Lecture notes: a small helical binder for a worm glutaredoxin domain

The target is a glutaredoxin domain-containing protein from Caenorhabditis elegans; glutaredoxins are small proteins best known for thiol redox chemistry. The binder is a minibinder of 83 residues.

Target sequence: MGGVTSKVNVDVVQEQVKKDPVVMYTKTSCTFCNRAKDLFSDVRVAYKEVNLDTLKASQPDDYLGIVNGLVYTTRQTSVPQIFVCGRFIGGYTELDALRNSGHLFEAIAQCTGENSPKE
Starting binder sequence: GEEEEELFEQFAEMLEDLFENGDIEEAKEQFLDTFLDDEDFDLEFAYDFMMFMGEFNGVSEAKVRRMFRPLVREYLRVKRRRQ

Computed backbone of the complex, before any changes:
Amino acid sequence: MGGVTSKVNVDVVQEQVKKDPVVMYTKTSCTFCNRAKDLFSDVRVAYKEVNLDTLKASQPDDYLGIVNGLVYTTRQTSVPQIFVCGRFIGGYTELDALRNSGHLFEAIAQCTGENSPKE
Amino acid sequence: GEEEEELFEQFAEMLEDLFENGDIEEAKEQFLDTFLDDEDFDLEFAYDFMMFMGEFNGVSEAKVRRMFRPLVREYLRVKRRRQ
Repeated sequence: MGGVTSKVNVDVVQEQVKKDPVVMYTKTSCTFCNRAKDLFSDVRVAYKEVNLDTLKASQPDDYLGIVNGLVYTTRQTSVPQIFVCGRFIGGYTELDALRNSGHLFEAIAQCTGENSPKE
Repeated sequence: GEEEEELFEQFAEMLEDLFENGDIEEAKEQFLDTFLDDEDFDLEFAYDFMMFMGEFNGVSEAKVRRMFRPLVREYLRVKRRRQ
């Protein structure tokens, strides 16, 4: 543990990404984040957005640990970062590929309890 | 694991301190303490992470590069002496 507040808060990230079937980390003024939001709207998938700039403003004592925990977990420094049922799937490109392959709803079903006929 | 997470936390703390106070000589020592014995050290990821944190701290890309170069130079200098 470094200092008073942990600088890498992996446990918080793991808990956040499991609370909703789809969790997306974003920043303000992010083109690919907007494309991901459009994709989710097109396929009518609800998601929890965690905007890192808003997080910095609203939780100044906690945001750094969460941001660092995210980067440690995914090894990615770009947004969007998208989790489905607690599993990191990547950014917009990977989401789009998952939608186009027909596996997006099957991935979401893993934590919503709905069985897919393609299992 | 836990050791890798602790090293990453040390690096994040080092960067926050460096961006706040500009003490590059202290940062060099901390960089070595964190990464010299790390077999999985990835210089490109370290650079990308420093750039990422610089953005959150309002530090320009050019300034991040100026701060990163002496850290890398010192790391490589000490690493060569150990070989």

Structures and outcomes alike are computed, not measured. Every verdict on binding is a prediction that rests on how well a modelled interface scores, so whether any of these proteins really binds is unknown.

The target site is a largely greasy surface with a charged rim. Val8, Val10, Leu52, Tyr63, Leu64, Val67, Val71 and Tyr72 supply the nonpolar part, Asn68 and Thr77 add polar groups, and Lys7, Lys27 and Arg75 bring positive charge. The starting binder covers it with two helices. From helix 1, Glu4, Glu5, Phe8, Glu9 and Glu13 face the target; from helix 3, Phe45, Phe49, Phe52, Glu55 and Phe56 do. Each candidate below carries one or two edits to the template, meaning the best design so far. An edit stays only if its candidate ranks better.

1. The first candidate carries F49G. In the template, which is still the starting design, the binder's Phe49 sits on helix 3 and rests against Asn68 and Val71 of the target. The candidate ranks far worse, and the template is unchanged. Gly49 is not placed with confidence, so its contacts cannot be read. The likely reason is that glycine has no side chain to fill the space the aromatic ring occupied.

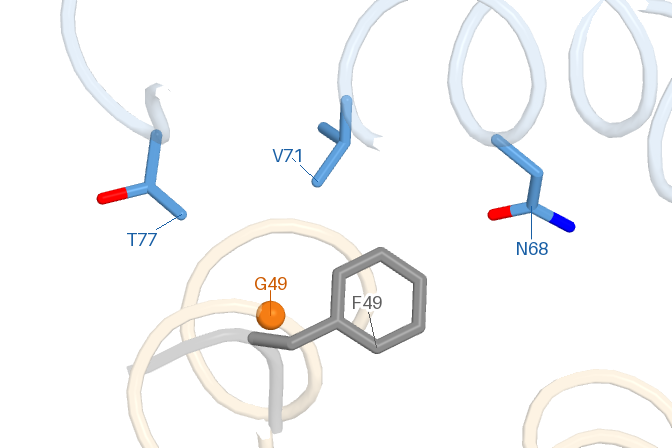
Close-up of F49G, with the old side chain in gray, the new residue in orange and target residues Asn68, Val71 and Thr77 in blue. Throughout, dashed lines are the polar contacts of just the one model drawn; the discussion ignores those that don't recur across predictions.

2. Next comes E5G on helix 1. The template's Glu5 lies against the target's Val10 and Tyr72, using the carbon part of its side chain. Predicted binding is weaker, and the edit is dropped. The model gives no trustworthy position for Gly5. Losing the whole side chain probably leaves Val10 and Tyr72 less well covered.

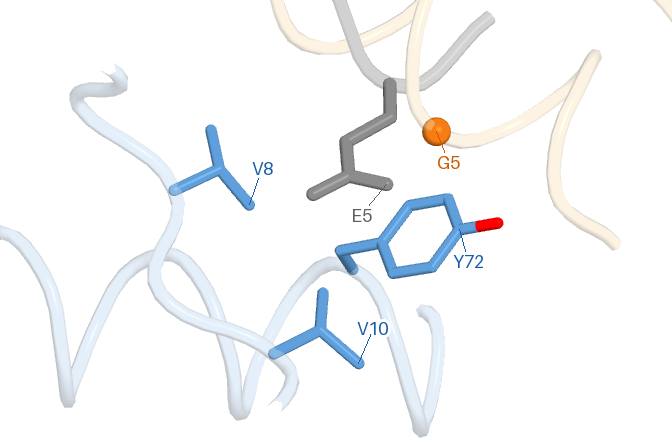
Close-up of E5G, with target residues Val8, Val10 and Tyr72 drawn.

3. This candidate tests E55Q, which removes a charge while nearly keeping the side chain's size. Glu55, on helix 3, forms a salt bridge with the target's Lys27. The result is a large predicted gain, and E55Q enters the template. Gln55 makes only slight contact with Lys27, while the binder's Asp48 now reaches Thr77. The contacts do not explain a gain of this size; perhaps the salt bridge returned less than it cost to strip water from two charged groups.

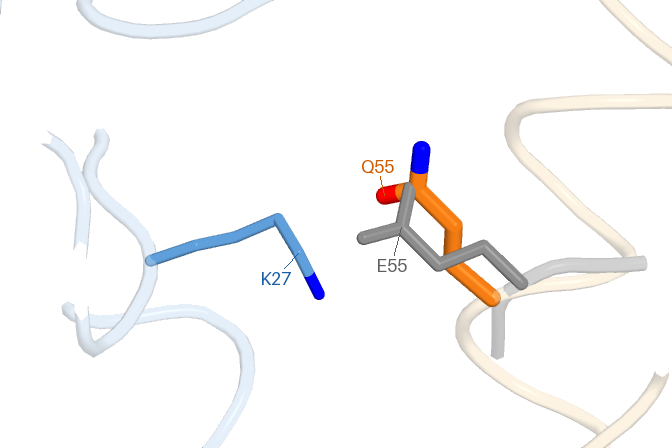
Close-up of E55Q, with target residue Lys27 drawn.

4. The edit is F45R, also on helix 3. Phe45 packs against the target's Val71 and Arg75. The modelled interaction gets much weaker, so Phe45 stays. Arg45 has no reliable modelled position. A plausible reason is charge: the edit swaps a nonpolar ring for a positive group beside Arg75, which is positive too.

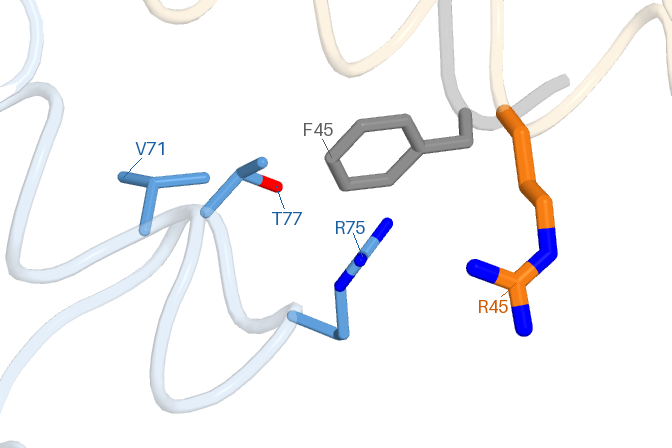
Close-up of F45R, the variant laid onto the earlier design's pose, with target residues Val71, Arg75 and Thr77 drawn.

5. Two helix 1 edits arrive together, E5L/E16D. Glu5 touches the target's Tyr72, while Glu16 forms a salt bridge with Lys7 and packs against Leu64. The pair ranks better, and both edits join the template. Leu5 now covers Val8 as well as Tyr72, and Asp16 only grazes Leu64. Elsewhere, Met53 gains contact with Val67, and Glu9 loses its hydrogen bond to the backbone of Lys7. A nonpolar side chain should suit Val8 and Tyr72, but the pair does not show which edit matters.

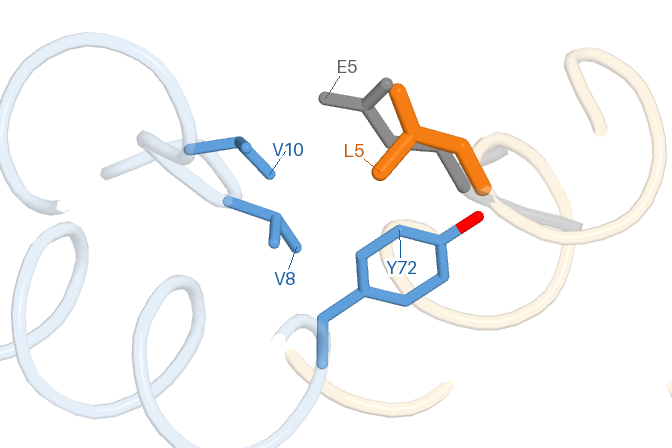
Close-up of E5L, with target residues Val8, Val10 and Tyr72 drawn.

6. The candidate L5F/F52Y changes one residue on each helix. Leu5 covers the target's Val8 and Tyr72; Phe52 packs against Lys27, Val67, Val71 and Thr77. The two edits together leave predicted affinity about where it was, and the template stands. Phe5 adds Val10 to its contacts, and its backbone hydrogen-bonds to Tyr72. The side chain of Tyr52 hydrogen-bonds to the backbone of Val67 but loses Lys27. Asp16 gains Lys7, while Phe45 loses Thr77 and Met53 loses Val67. Gains and losses may roughly cancel, since both new residues keep an aromatic ring in a greasy setting.

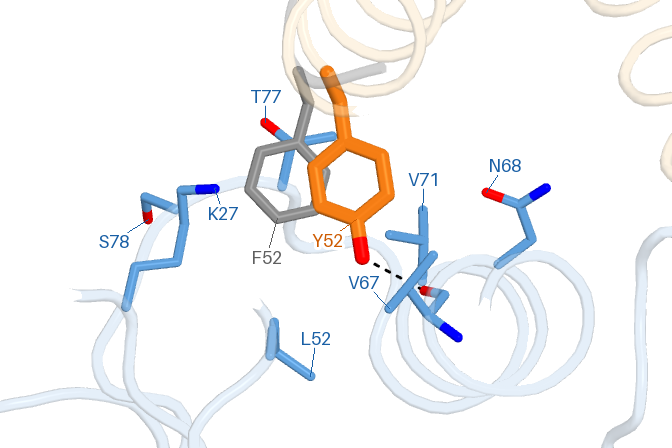
Close-up of F52Y, with target residues Lys27, Leu52, Val67, Asn68, Val71, Thr77 and Ser78 drawn.

7. Here Q55E puts the original glutamate back, now beside Leu5 and Asp16. The template's Gln55 makes little contact with the target's Lys27. The candidate ranks worse, and Gln55 is kept. Glu55 regains its salt bridge with Lys27, yet Phe45 and Asp48 both lose Thr77, and Met53 loses Val67. The new charge pair seems not to repay those losses, which agrees with the earlier exchange at this position.

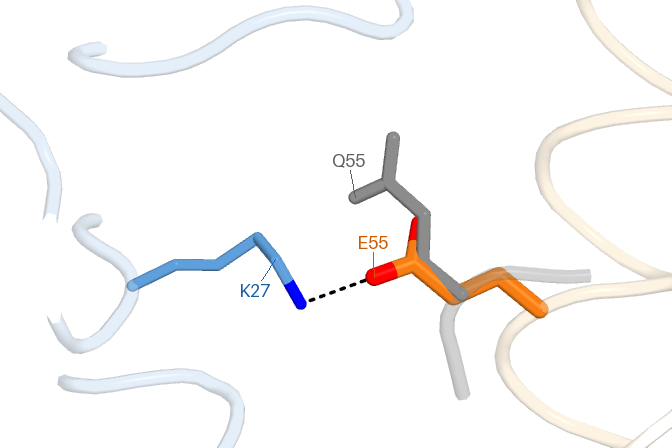
Close-up of Q55E, with target residue Lys27 drawn.

8. Position 5 returns with L5Y. Leu5 packs against the target's Val8 and Tyr72. This edit is expected to reduce affinity by a wide margin, so it is not kept. On paper Tyr5 does more than leucine: its side chain hydrogen-bonds to Ser6 and to the backbone of Val8, and it packs on Val8, Val10 and Tyr72. On helix 3, however, Phe45 and Asp48 lose Thr77, and Met53 trades Val67 for Leu64. The added polar group may fit this greasy spot poorly, though the contacts alone do not settle it.

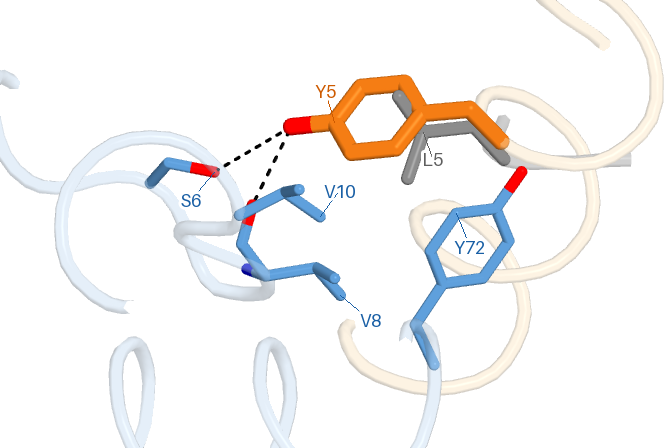
Close-up of L5Y, with target residues Ser6, Val8, Val10 and Tyr72 drawn.

9. The edit A12L enlarges a small residue on helix 1. Ala12 comes close to the target's Asn68 but hardly touches it. The candidate ranks far worse, and alanine remains. Leu12 cannot be placed with confidence. Size is the simplest explanation: a position so near the target may have no room for a larger side chain.

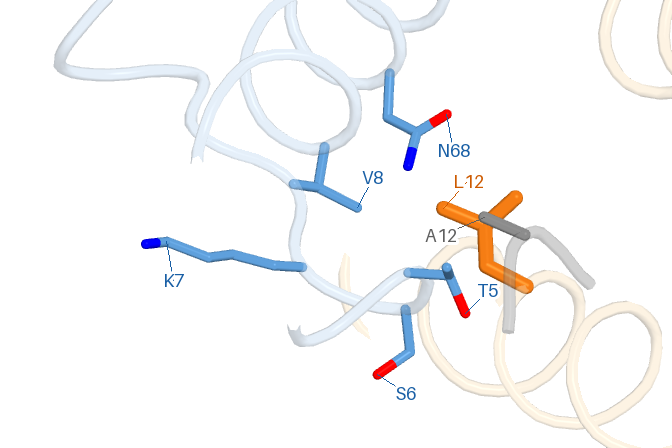
Close-up of A12L, with target residues Thr5, Ser6, Lys7, Val8 and Asn68 drawn.

10. Two neighbors change in E4M/L5I. Glu4 holds a salt bridge with the target's Arg75, and Leu5 covers Val8 and Tyr72. Together they bring a large predicted loss, and the template is unchanged. Neither new side chain has a dependable position. Methionine cannot pair with the charge on Arg75, which may account for part of the loss, but the effect of L5I cannot be separated from it.

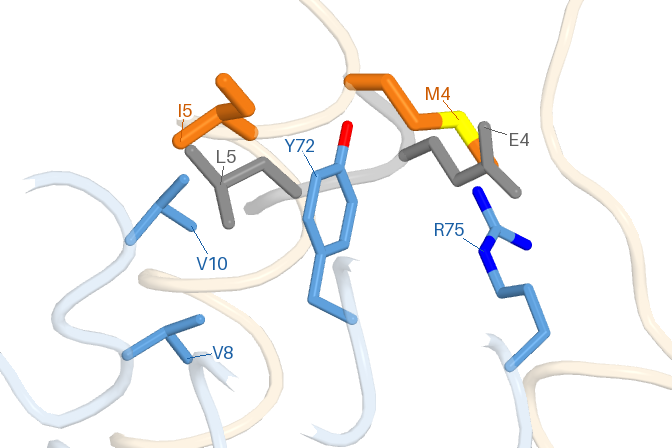
Close-up of L5I and E4M, with target residues Val8, Val10, Tyr72 and Arg75 drawn.

11. The candidate D48Y replaces a small acidic residue on helix 3 with a large aromatic one. Asp48 packs against the target's Thr77. Predicted binding is far weaker, and Asp48 stays. Tyr48 still packs against Thr77, so the contacts do not explain the drop. Its greater bulk may be hard to accommodate, but that is only a guess.

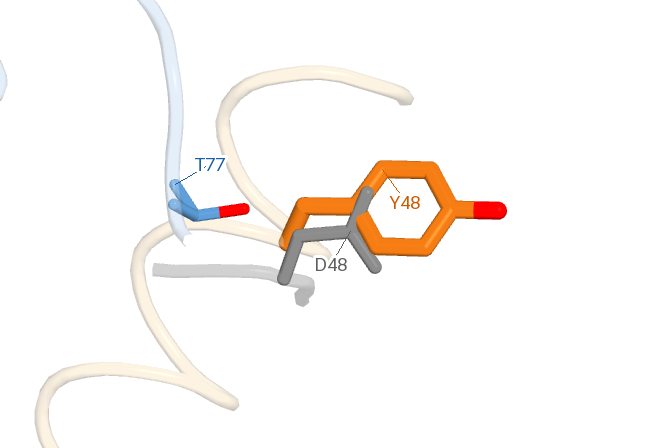
Close-up of D48Y, with target residue Thr77 drawn.

12. In L5S/F8D, two nonpolar residues of helix 1 become polar. Leu5 covers the target's Val8 and Tyr72, and Phe8 packs on Val8, Asn68, Val71 and Tyr72. The modelled interaction gets much weaker, and neither edit is carried forward. Both new residues lack a confident placement. A negative charge among valines and a tyrosine ring is a poor match, as is a small polar serine, though the shares of the two edits are unknown.

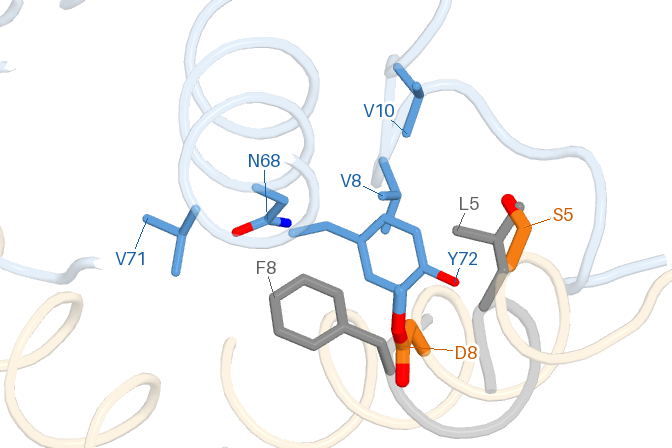
Close-up of F8D and L5S, with target residues Val8, Val10, Asn68, Val71 and Tyr72 drawn.

13. The pair L5I/F56Y again touches both helices. Leu5 sits on the target's Val8 and Tyr72. Phe56 packs against Leu52, Tyr63 and Val67, and its backbone hydrogen-bonds to Lys56 of the target. The candidate ranks far worse, so the template holds. The model is unsure of both new side chains. Tyrosine would bring a polar group into the nonpolar surroundings of Phe56, a possible cost, but L5I may contribute as much.

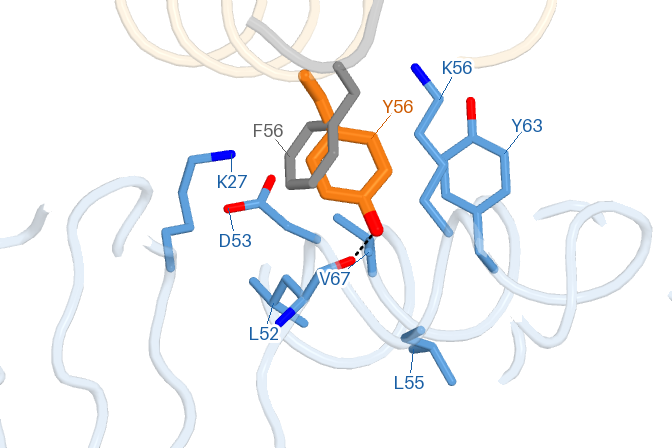
Close-up of F56Y, with target residues Lys27, Leu52, Asp53, Leu55, Lys56, Tyr63 and Val67 drawn.

14. Next is E9W/F49M. Glu9, on helix 1, packs against the target's Val8; Phe49, on helix 3, packs against Val71. A large predicted loss follows, and both original residues stay. Neither Trp9 nor Met49 is confidently positioned. The pair gives up a negative charge near Lys7 and an aromatic ring on Val71, and either could matter.

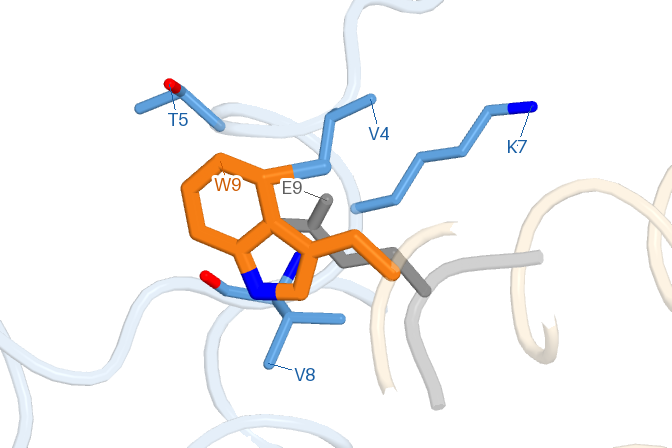
Close-up of E9W, with target residues Val4, Thr5, Lys7 and Val8 drawn.

15. The candidate E9K/F52Y reverses a charge on helix 1 and adds a hydroxyl on helix 3. Glu9 packs against the target's Val8, and Phe52 against Lys27, Val67, Val71 and Thr77. Together they are expected to reduce affinity greatly, and neither is kept. Lys9 still touches Val8, and Tyr52 keeps all its contacts but Lys27. Leu5 loses Val8, Phe8 loses Val71 and Phe45 loses Thr77. F52Y came through with little change when paired with L5F, so suspicion falls on a positive charge near Lys7, without proof.

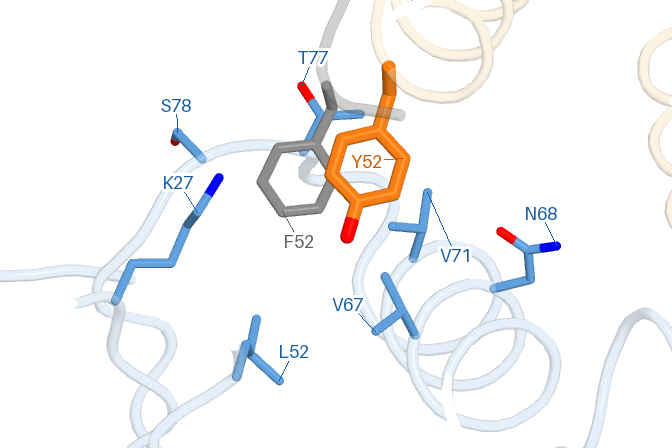
Close-up of F52Y, with target residues Lys27, Leu52, Val67, Asn68, Val71, Thr77 and Ser78 drawn.

16. A single edit, L5Q, offers a polar side chain at position 5, where leucine covers the target's Val8 and Tyr72. The candidate ranks far worse, and Leu5 remains. Gln5 packs on Val10 and Tyr72, and its backbone hydrogen-bonds to Tyr72, but the contact with Val8 is gone. Phe45 also loses Thr77, and Met53 loses Val67. A polar amide is probably a weaker partner for this nonpolar patch.

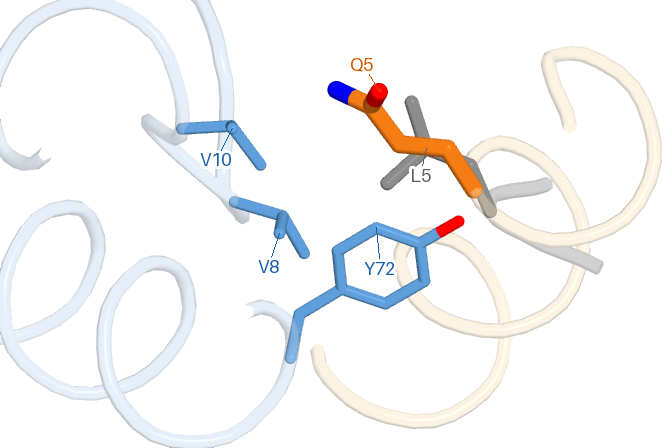
Close-up of L5Q, with target residues Val8, Val10 and Tyr72 drawn.

17. The edits E4D/E20I both fall on helix 1. Glu4 forms a salt bridge with the target's Arg75, while Glu20 has no steady contact with the target. Predicted binding is weaker, and the template stays as it is. Asp4 scarcely meets Tyr72 or Arg75, and Ile20 is as free of the target as Glu20 was. Aspartate keeps the charge but is shorter, which may be why the salt bridge is lost; an indirect effect of E20I cannot be excluded.

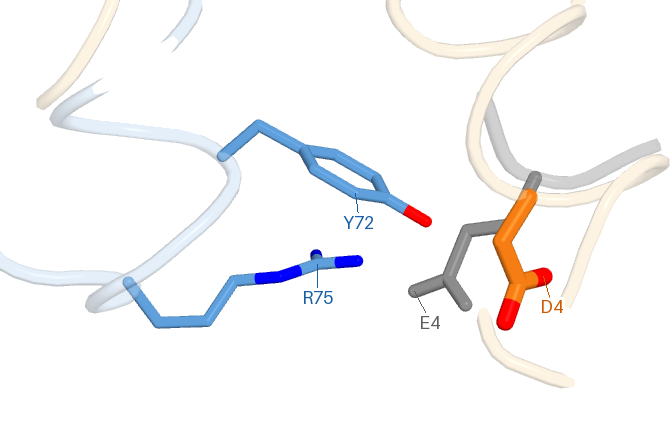
Close-up of E4D, with target residues Tyr72 and Arg75 drawn.

18. The pair A12L/F52M follows. Ala12 lies close to the target's Asn68 with little contact, and Phe52 packs on Lys27, Val67, Val71 and Thr77. The candidate ranks far worse, and neither edit is adopted. No confident position emerges for Leu12 or Met52. A12L brought a similar verdict alone, so crowding there could account for the result, and F52M remains unjudged.

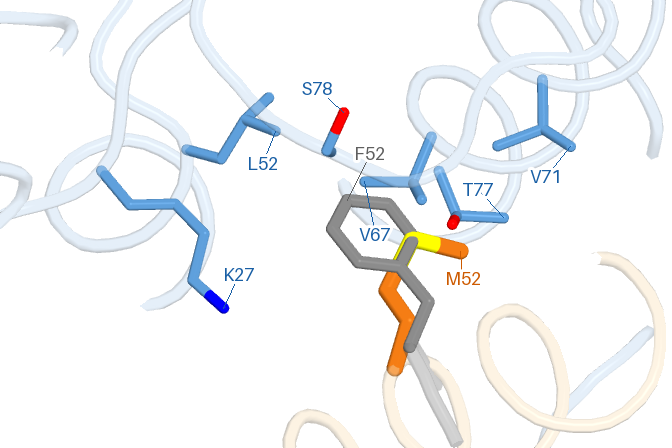
Close-up of F52M, with target residues Lys27, Leu52, Val67, Val71, Thr77 and Ser78 drawn.

19. The edit F49H returns to the middle of helix 3, where Phe49 packs against the target's Val71. It brings a large predicted gain, and His49 enters the template. His49 still packs on Val71 and adds a hydrogen bond to Asn68, while Met53 gains Leu64. Histidine is both aromatic and polar, which probably suits a spot between a valine and an asparagine.

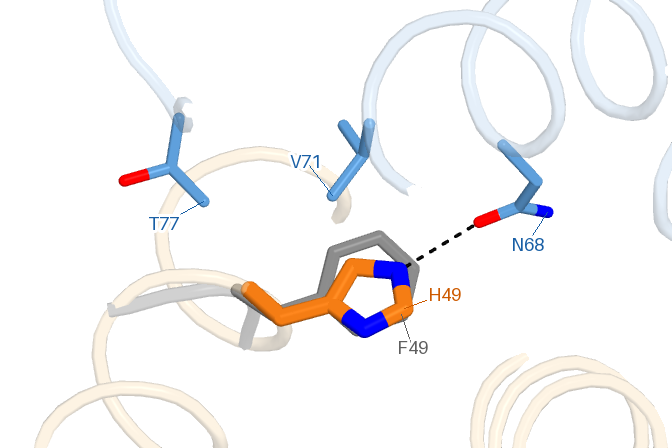
Close-up of F49H, with target residues Asn68, Val71 and Thr77 drawn.

The best design overall is this last template, which carries E5L, E16D, F49H and E55Q and is predicted to bind far more strongly than the starting design.

Final binder sequence: GEEELELFEQFAEMLDDLFENGDIEEAKEQFLDTFLDDEDFDLEFAYDHMMFMGQFNGVSEAKVRRMFRPLVREYLRVKRRRQ

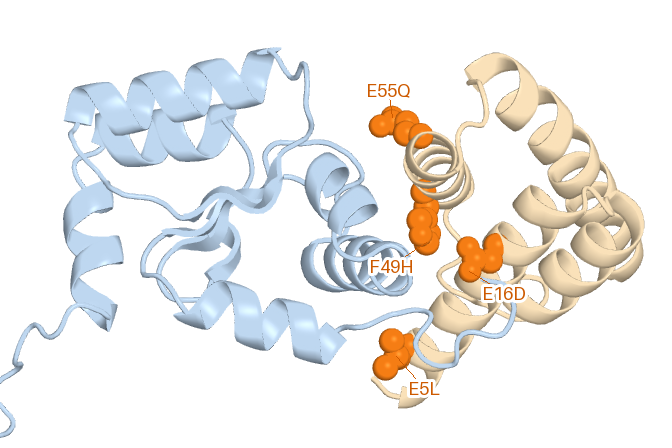
The whole final complex, with the target in pale blue, the binder in pale orange and the side chains that differ from the start as orange spheres.

What this target wants from a binder, as far as the predictions favor anything, is a nonpolar core with a few well-chosen polar groups around it. On helix 1, position 5 favors leucine over Val8 and Tyr72. Tyrosine and glutamine each ranked far worse there, and phenylalanine was about even in a pair. Phe8 fills the neighboring greasy surface, though its only test came alongside another edit. Glu4 suits Arg75, and both pairs that altered it lost ground. Position 12 should stay small.

On helix 3, Phe45, Phe52 and Phe56 cover the nonpolar surface. Arginine at 45 is one to avoid; the evidence at 52 and 56 comes only from pairs. Position 49 favors an aromatic ring that can also hydrogen-bond to Asn68, and histidine does both. Asp48 beside Thr77 should not become tyrosine. At position 55, glutamine was preferred over glutamate both times they were compared, despite the salt bridge to Lys27.

That last result carries the broadest lesson: an added salt bridge or hydrogen bond does not guarantee a better prediction. Asp16 pairs with Lys7 in the final model, but it arrived together with Leu5, so its own value is open. The same caution applies to Glu9, which was changed only in pairs.